Researcher: The target is the bleomycin resistance protein from Flavobacterium.

Target sequence: MITAVISKLPMRNRQVTLDFYTQLLGFRELGNAFYPYYLMLERDSHELHFFLHETLNPKENDGQLYLRTTAIDALYNEYLSKNTPIHPNGVLETKAWGQREFSLLDPDHNLLTFGQAI

Starting nanobody, numbered sequentially: QVQLVESGGGSVQAGGSLRLSCAASGNIFSRYQMGWFRQGPGKEREGVASIDRYGGNTYYTDSVKGRFTISQDNAKNTIYLQMNSLKPEDTAMYFCAGYRHIFGGLVLEEDVAYWGRGTQVTVSS

Predicted complex (target, then binder):
């Protein structure tokens, strides 16, 4: 029985990723020990991990994640209030396929898309 | 490495047409979105048209809507910009661009991963 699936995304700088996700996206750091080449984050009982790749070219990064939510308008407003940099082409809107979505790039150009079924 | 090579530029009188081509090395269209930018004399570079990876959605800056058409030929690894009803204001260096992530709307300059060298379009009145 599989009990969880945890995404691992690349990061170029551990502190930059930690600050972005904790200050702007509402995540918190997990773990009792410091791992200089790895980062474990959690929000709403869901884990997201990062591995260090200092030479990553962000413009070639294929990293992406789709995050489902039950309260997308509230989440969007939270991020706006924190001045989270929503991508200009990723503003909140209802898509033709029945999802209300918004999206952003993290510091390493990992694409996060947030969606709620309507 | 991705290389983008534009062609089809030139001089034309106002009201005329030109078709720009951008040939890409490798199998770029399976992994990149494509678009066109332009830079007029003394102006900043601006997005003109974009086509998404699926080939179904196209986006245009307002000043070219109804006159320009972006299209894609995956078999030839080539995108096109058909420019009709050209105006002197369309005079610019035109650049082909590739970028990784799919967003609705025109490609933003900061998202571009690869640039072509550009092809000049000059529209005389």
């Amino acid at each position: 029985m599989i009990t969880a699936v945890i995404s691992k995304l690349p990061m170029r700088n551990r502190q930059v990723t930690l600050d972005f996700y904790t200050q702007l996206l509402g995540f918190r750091e997990l773990g009792n020990a410091f791992y200089p080449y790895y980062l474990m984050l959690e929000r709403d009982s869901h884990e997201l991990h990062f591995f260090l790749h200092e030479t990553l070219n962000p413009k070639e990064n294929d990293g992406q994640l789709y995050l489902r939510t039950t309260a997308i308008d509230a989440l969007y407003n939270e991020y706006l209030s924190k001045n989270t940099p929503i991508h200009p082409n990723g503003v909140l809107e209802t898509k033709a396929w029945g999802q209300r979505e918004f999206s952003l790039l993290d510091p390493d150009h990992n694409l996060l898309t947030f969606g709620q079924a309507i | 490495q991705v290389q983008l090579v534009e062609s089809g530029g030139g001089s034309v009188q106002a009201g005329g047409s030109l078709r720009l081509s951008c040939a890409a090395s490798g199998n770029i269209f399976s992994r990149y979105q494509m678009g066109w930018f332009r830079q007029g004399p003394g102006k900043e570079r601006e997005g003109v048209a974009s086509i998404d990876r699926y080939g179904g959605n196209t986006y245009y800056t307002d000043s070219v809507k109804g006159r320009f058409t972006i299209s894609q030929d995956n078999a030839k690894n080539t995108i096109y910009l058909q420019m009709n009803s050209l105006k002197p204001e369309d005079t610019a260096m035109y650049f082909c661009a590739g970028y990784r992530h799919i967003f609705g709307g025109l490609v933003l300059e900061e998202d571009v991963a690869y640039w072509g060298r550009g092809t000049q379009v000059t529209v005389s009145s």

Modeller: Every structure and binding outcome here is predicted rather than measured.

Researcher: What does L108R/D111S do? In the nanobody's CDR3, Leu108 rests against target His87 and Pro88, and Asp111 hydrogen-bonds to that histidine.

Modeller: It is expected to reduce affinity. No reliable pose emerges, perhaps because the histidine loses both a nonpolar neighbour and a hydrogen-bond partner.

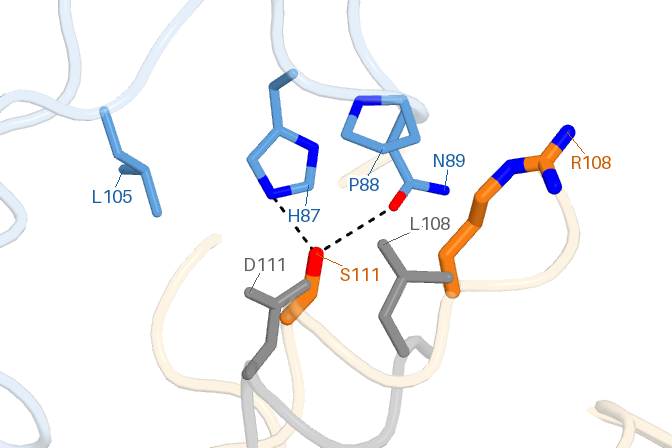
L108R/D111S near target His87 and Pro88, with old side chains gray, new ones orange and target residues blue. Only one of the repeated predictions is pictured each time, with dashes for its possible hydrogen bonds; the text goes by what most predictions agree on, which may be fewer bonds.

Researcher: And G104T/L106F? Both CDR3 residues hydrogen-bond to target Asn89 through their backbones.

Modeller: Predicted affinity falls, and the binding geometry is uncertain. Bulkier side chains may disturb the loop shape those bonds need.

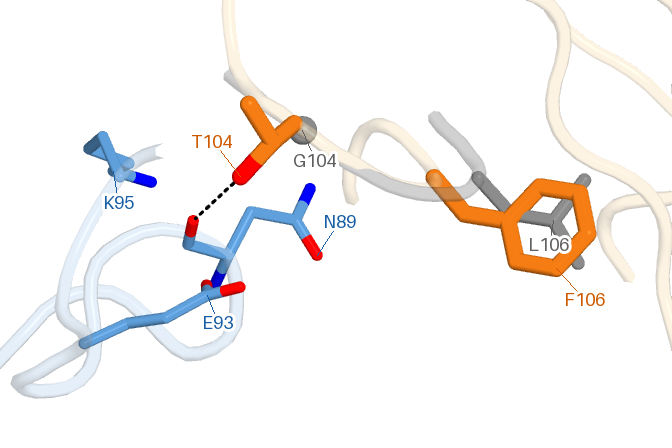
G104T/L106F near target Asn89, Glu93 and Lys95.

Researcher: What about H101K/F103L in CDR3? His101 bonds to the backbone of target Asn61 and His109 and touches Leu105 and Leu111. Phe103 contacts target His87, Asn89, Leu105 and Leu111.

Modeller: This is expected to enhance affinity and becomes the parent sequence. Lys101 keeps both backbone bonds, adds one to target Pro58, and lies against Leu105 and His109. Leu103 retains target His87 and Leu111. Lysine's flexible reach plausibly suits backbone carbonyls, though either mutation could be responsible.

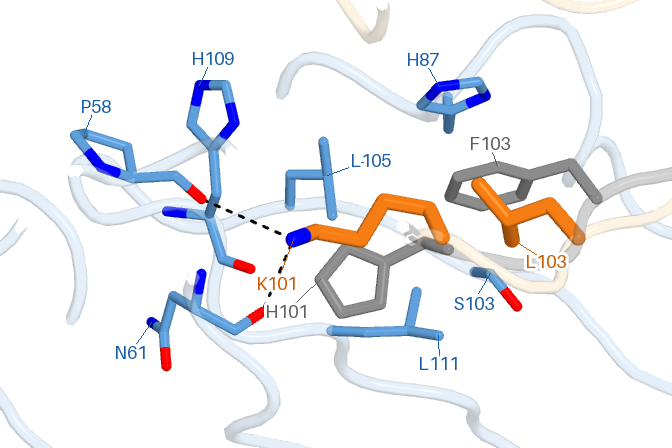
H101K/F103L near target Pro58, Asn61, His87, His109 and Leu111.

Researcher: Next is K101E/L103F/G104S, changing those two residues and the glycine bonded to target Asn89.

Modeller: Expected affinity drops sharply, with no dependable pose. I suspect Glu101, which cannot donate hydrogen bonds to carbonyls and brings negative charge near target Glu60 and Asp62.

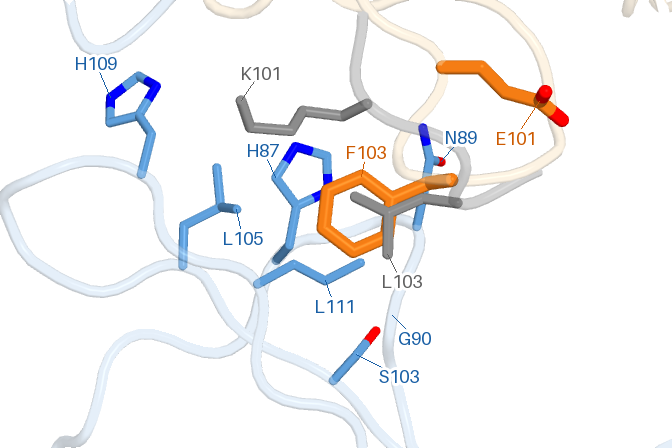
K101E/L103F near target His87, Leu105, His109 and Leu111.

Researcher: How does R31Y/A113W fare? Arg31 in CDR1 grazes target Glu60, and Ala113 in CDR3 sits against target Lys59.

Modeller: It is expected to reduce affinity greatly. The placement is unreliable, but tryptophan may be too large for alanine's spot, and a positive charge near the glutamate disappears.

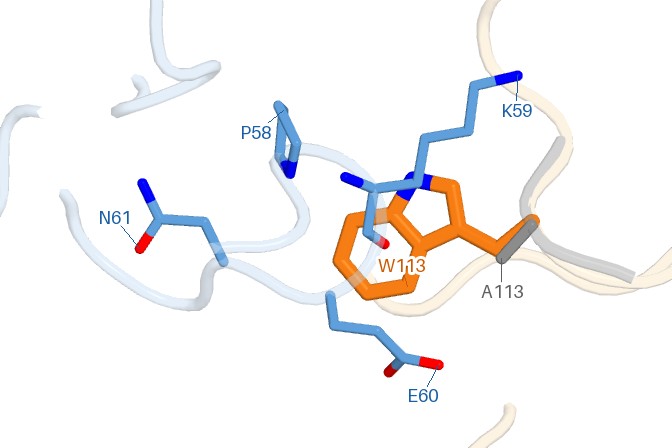
A113W, laid onto the earlier design's pose, near target Lys59 and Glu60.

Researcher: And Y54S/Y114K? Tyr54 in CDR2 has no lasting target contact, while Tyr114 in CDR3 leans on target Glu60 and hydrogen-bonds to it.

Modeller: Predicted affinity rises, making this the parent sequence. Lys114 forms a salt bridge with target Glu60, as the nanobody's Arg100 now does too, although its Val112 loses a backbone bond to target Lys59. Ser54 makes no steady contact, so charge pairing is the likelier explanation.

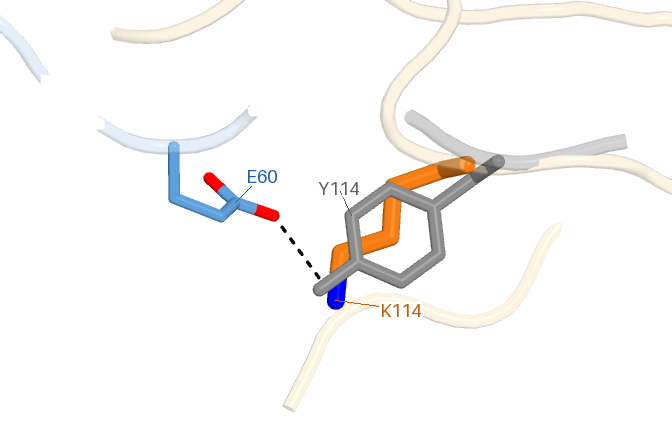
Y114K beside target Glu60.

Researcher: What happens with N57S/Y99R/I102N? Asn57 in CDR2 and Tyr99 in CDR3 lack steady contacts, and Ile102 only brushes target Gln64 and Leu111.

Modeller: The variant is expected to enhance affinity and takes over as the parent sequence. Arg99 hydrogen-bonds to target Asn89, Ser57 and Asn102 make no lasting contact, and Lys101 loses its bond to target Pro58. Arginine's long reach may help, but its contribution is not isolated.

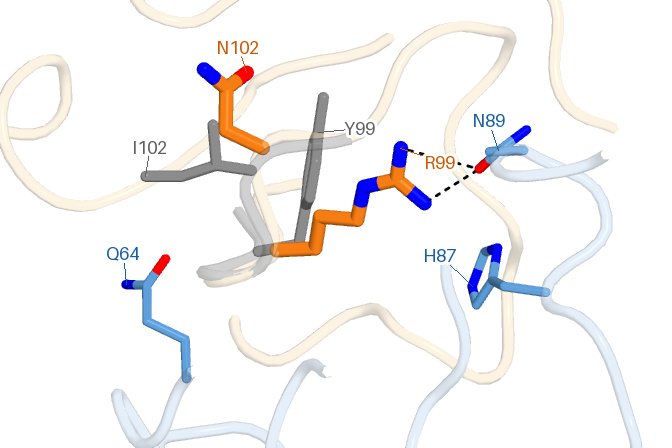
Y99R/I102N near target Gln64, His87 and Asn89.

Researcher: Then Q33A/G104S? Gln33 in CDR1 has no stable contact, and Gly104 has its backbone bond to target Asn89.

Modeller: Expected affinity is essentially unchanged, so the parent sequence stays. Ser104 preserves the bond, suggesting a small side chain fits. Arg99 lets go of target Asn89, while Lys101 regains target Pro58 and Ala113 meets target Glu60, changes that may offset each other.

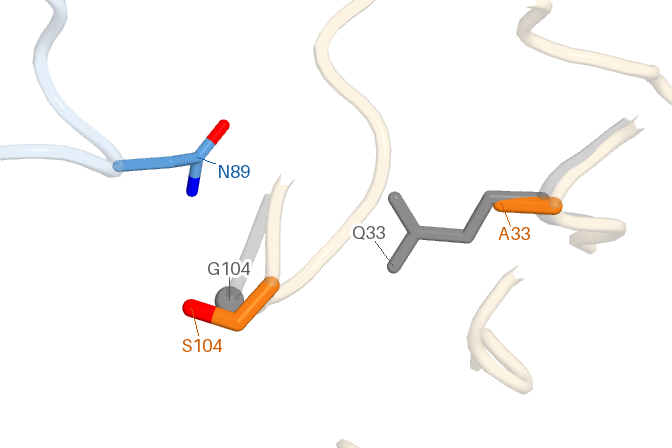
Q33A/G104S with target Asn89.

Researcher: What of L106I/L108F/A113I? Leu106 bonds through its backbone to target Asn89, Leu108 covers target His87 and Pro88, and Ala113 touches target Lys59.

Modeller: These are expected to reduce affinity. Those contacts survive, Ile113 also reaches target Glu60, and Val112 regains its bond to target Lys59. However, Lys114 loses its salt bridge, possibly displaced by its bulkier neighbour.

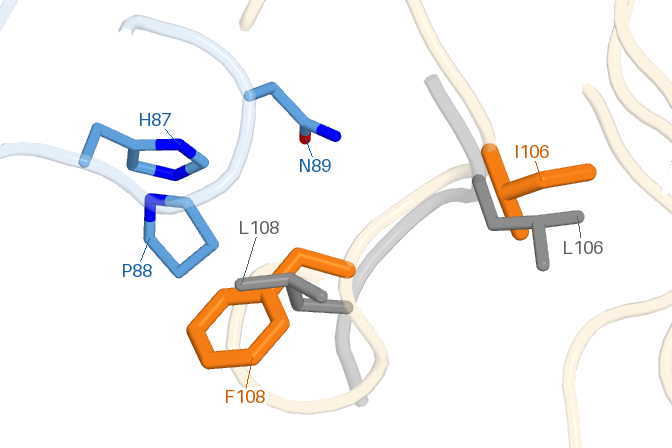
L106I/L108F near target His87, Pro88 and Asn89.

Researcher: And R100P/L108F? Arg100 in CDR3 salt-bridges target Glu60 and Asp62, and Leu108 lies on target His87 and Pro88.

Modeller: Modelled affinity declines. Phe108 keeps leucine's contacts, but Pro100 merely rests against target Glu60. The nanobody's Arg31 picks up a salt bridge to that glutamate, apparently too little to replace an arginine spanning both acids.

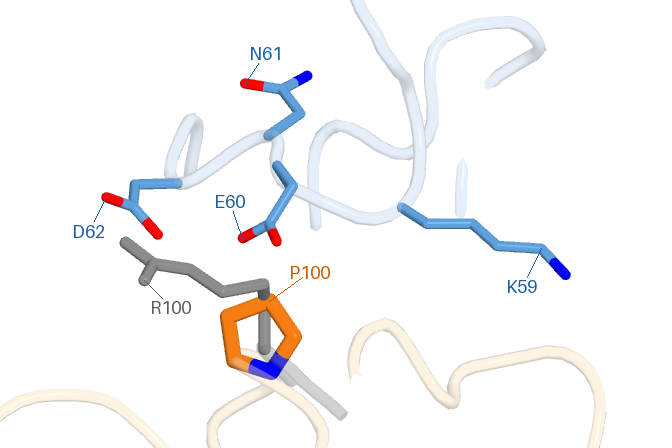
R100P near target Glu60 and Asp62.

Researcher: How about L103I/K114F? Leu103 now contacts target His87, Asn89 and Leu111, and Lys114 pairs with target Glu60.

Modeller: The prediction is reduced affinity. Ile103 has the same partners as leucine, whereas Phe114 hardly reaches the glutamate, which points to the lost salt bridge.

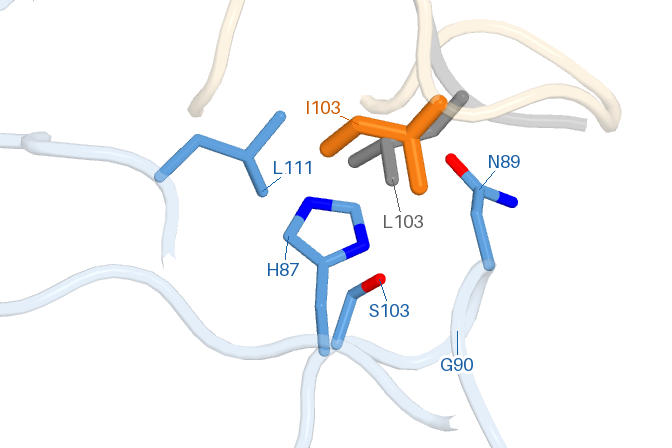
L103I near target His87, Asn89 and Leu111.

Researcher: What does L108Y/V112L do? Leu108 meets target His87 and Pro88, while Val112 just skims target Lys59.

Modeller: It is expected to reduce affinity. Both new residues touch what their predecessors did, so the contacts don't explain the decline.

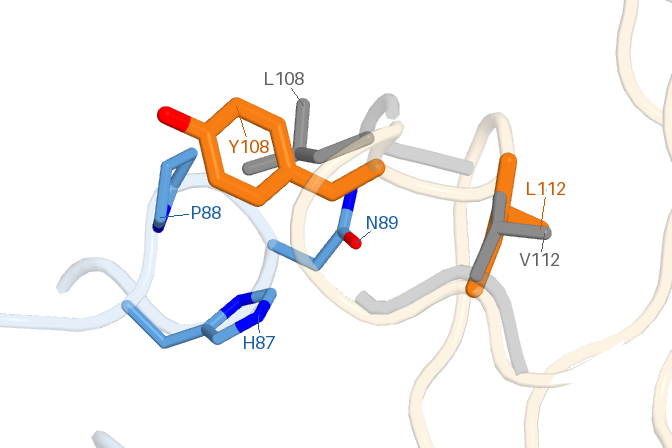
L108Y/V112L with target His87, Pro88 and Asn89.

Researcher: And R99Y/K101H/L103F, restoring the starting residues? Arg99 bonds to target Asn89, Lys101 to the backbone of target Asn61 and His109, and Leu103 touches target His87, Asn89 and Leu111.

Modeller: Expected affinity goes down. Tyr99 loses the bond, His101 keeps the backbone bonds, and Phe103 adds target Ser103 and Leu105. The extra packing apparently fails to compensate, perhaps because two positive charges are removed.

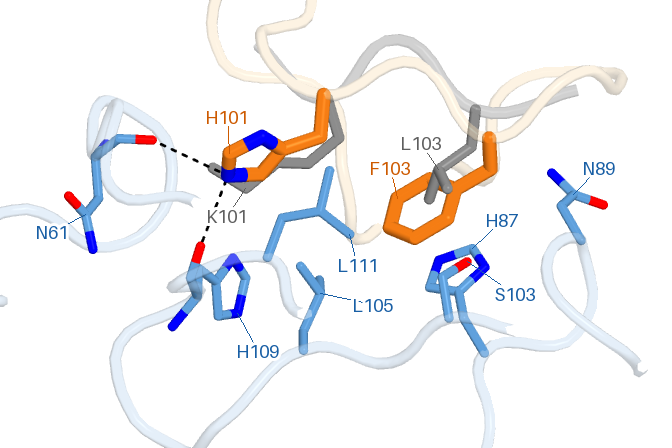
K101H/L103F near target Asn61, Ser103, Leu105, His109 and Leu111.

Researcher: What about L103D/G104N/V112I? Leu103 sits against target His87, Asn89 and Leu111, Gly104 bonds to that asparagine, and Val112 grazes target Lys59.

Modeller: A large loss of affinity is predicted, without a trustworthy pose. Burying aspartate against a leucine is probably costly, though the other mutations may contribute.

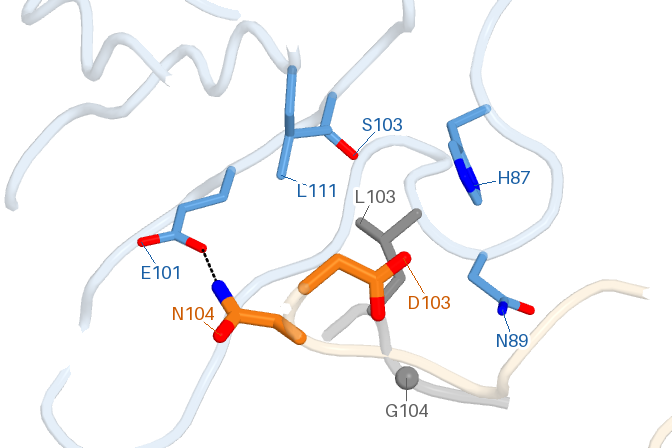
L103D/G104N near target His87, Asn89, Glu101 and Leu111.

Researcher: And L103A/L106Y/L108G? These leucines contact the target's His87–Asn89 loop, with Leu103 also reaching target Leu111.

Modeller: The variant is expected to reduce affinity markedly, and its position on the target is unresolved. Alanine and glycine likely remove too much nonpolar surface.

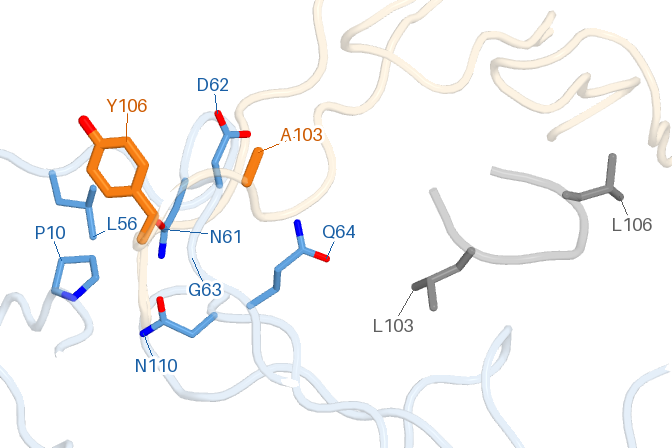
L103A/L106Y, laid onto the earlier design's pose, near target Asn61, Asp62 and Gln64.

Researcher: Which design comes out best?

Modeller: The one carrying Y54S/N57S/Y99R/H101K/I102N/F103L/Y114K. Its predicted affinity is far above the starting nanobody's, with moderate confidence in the interface.

Final sequence: QVQLVESGGGSVQAGGSLRLSCAASGNIFSRYQMGWFRQGPGKEREGVASIDRSGGSTYYTDSVKGRFTISQDNAKNTIYLQMNSLKPEDTAMYFCAGRRKNLGGLVLEEDVAKWGRGTQVTVSS

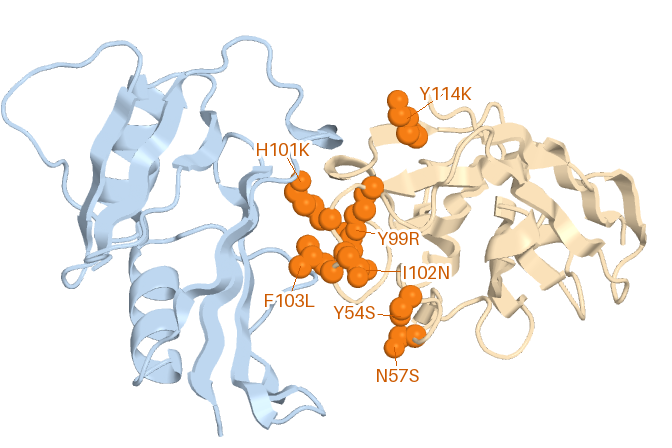
The final complex, with the target pale blue, the binder pale orange and side chains that differ from the start as orange spheres.

Researcher: So what does this target want from a binder?

Modeller: The predictions favor an interface carried by CDR3, with positive charge facing the target's Glu60 and Asp62. Arg100 pairs with both and Lys114 with the glutamate, which Tyr32 in CDR1 also hydrogen-bonds. Long hydrogen-bond donors suit positions 99 and 101, reaching target Asn89 and the backbone of target Asn61 and His109, respectively.

Around target His87, Pro88 and Leu111, they favor the nanobody's Leu103 and Leu108, with Asp111 bonding to the histidine. Glycine or serine at 104 and leucine at 106 keep the backbone bonds to target Asn89.

They argue against acids at nanobody positions 101 and 103, stripping back the leucines, aromatics at 108, bulk at 113 and losing the charge at 100 or 114. Every variant combines mutations, so these single-position preferences remain inferences.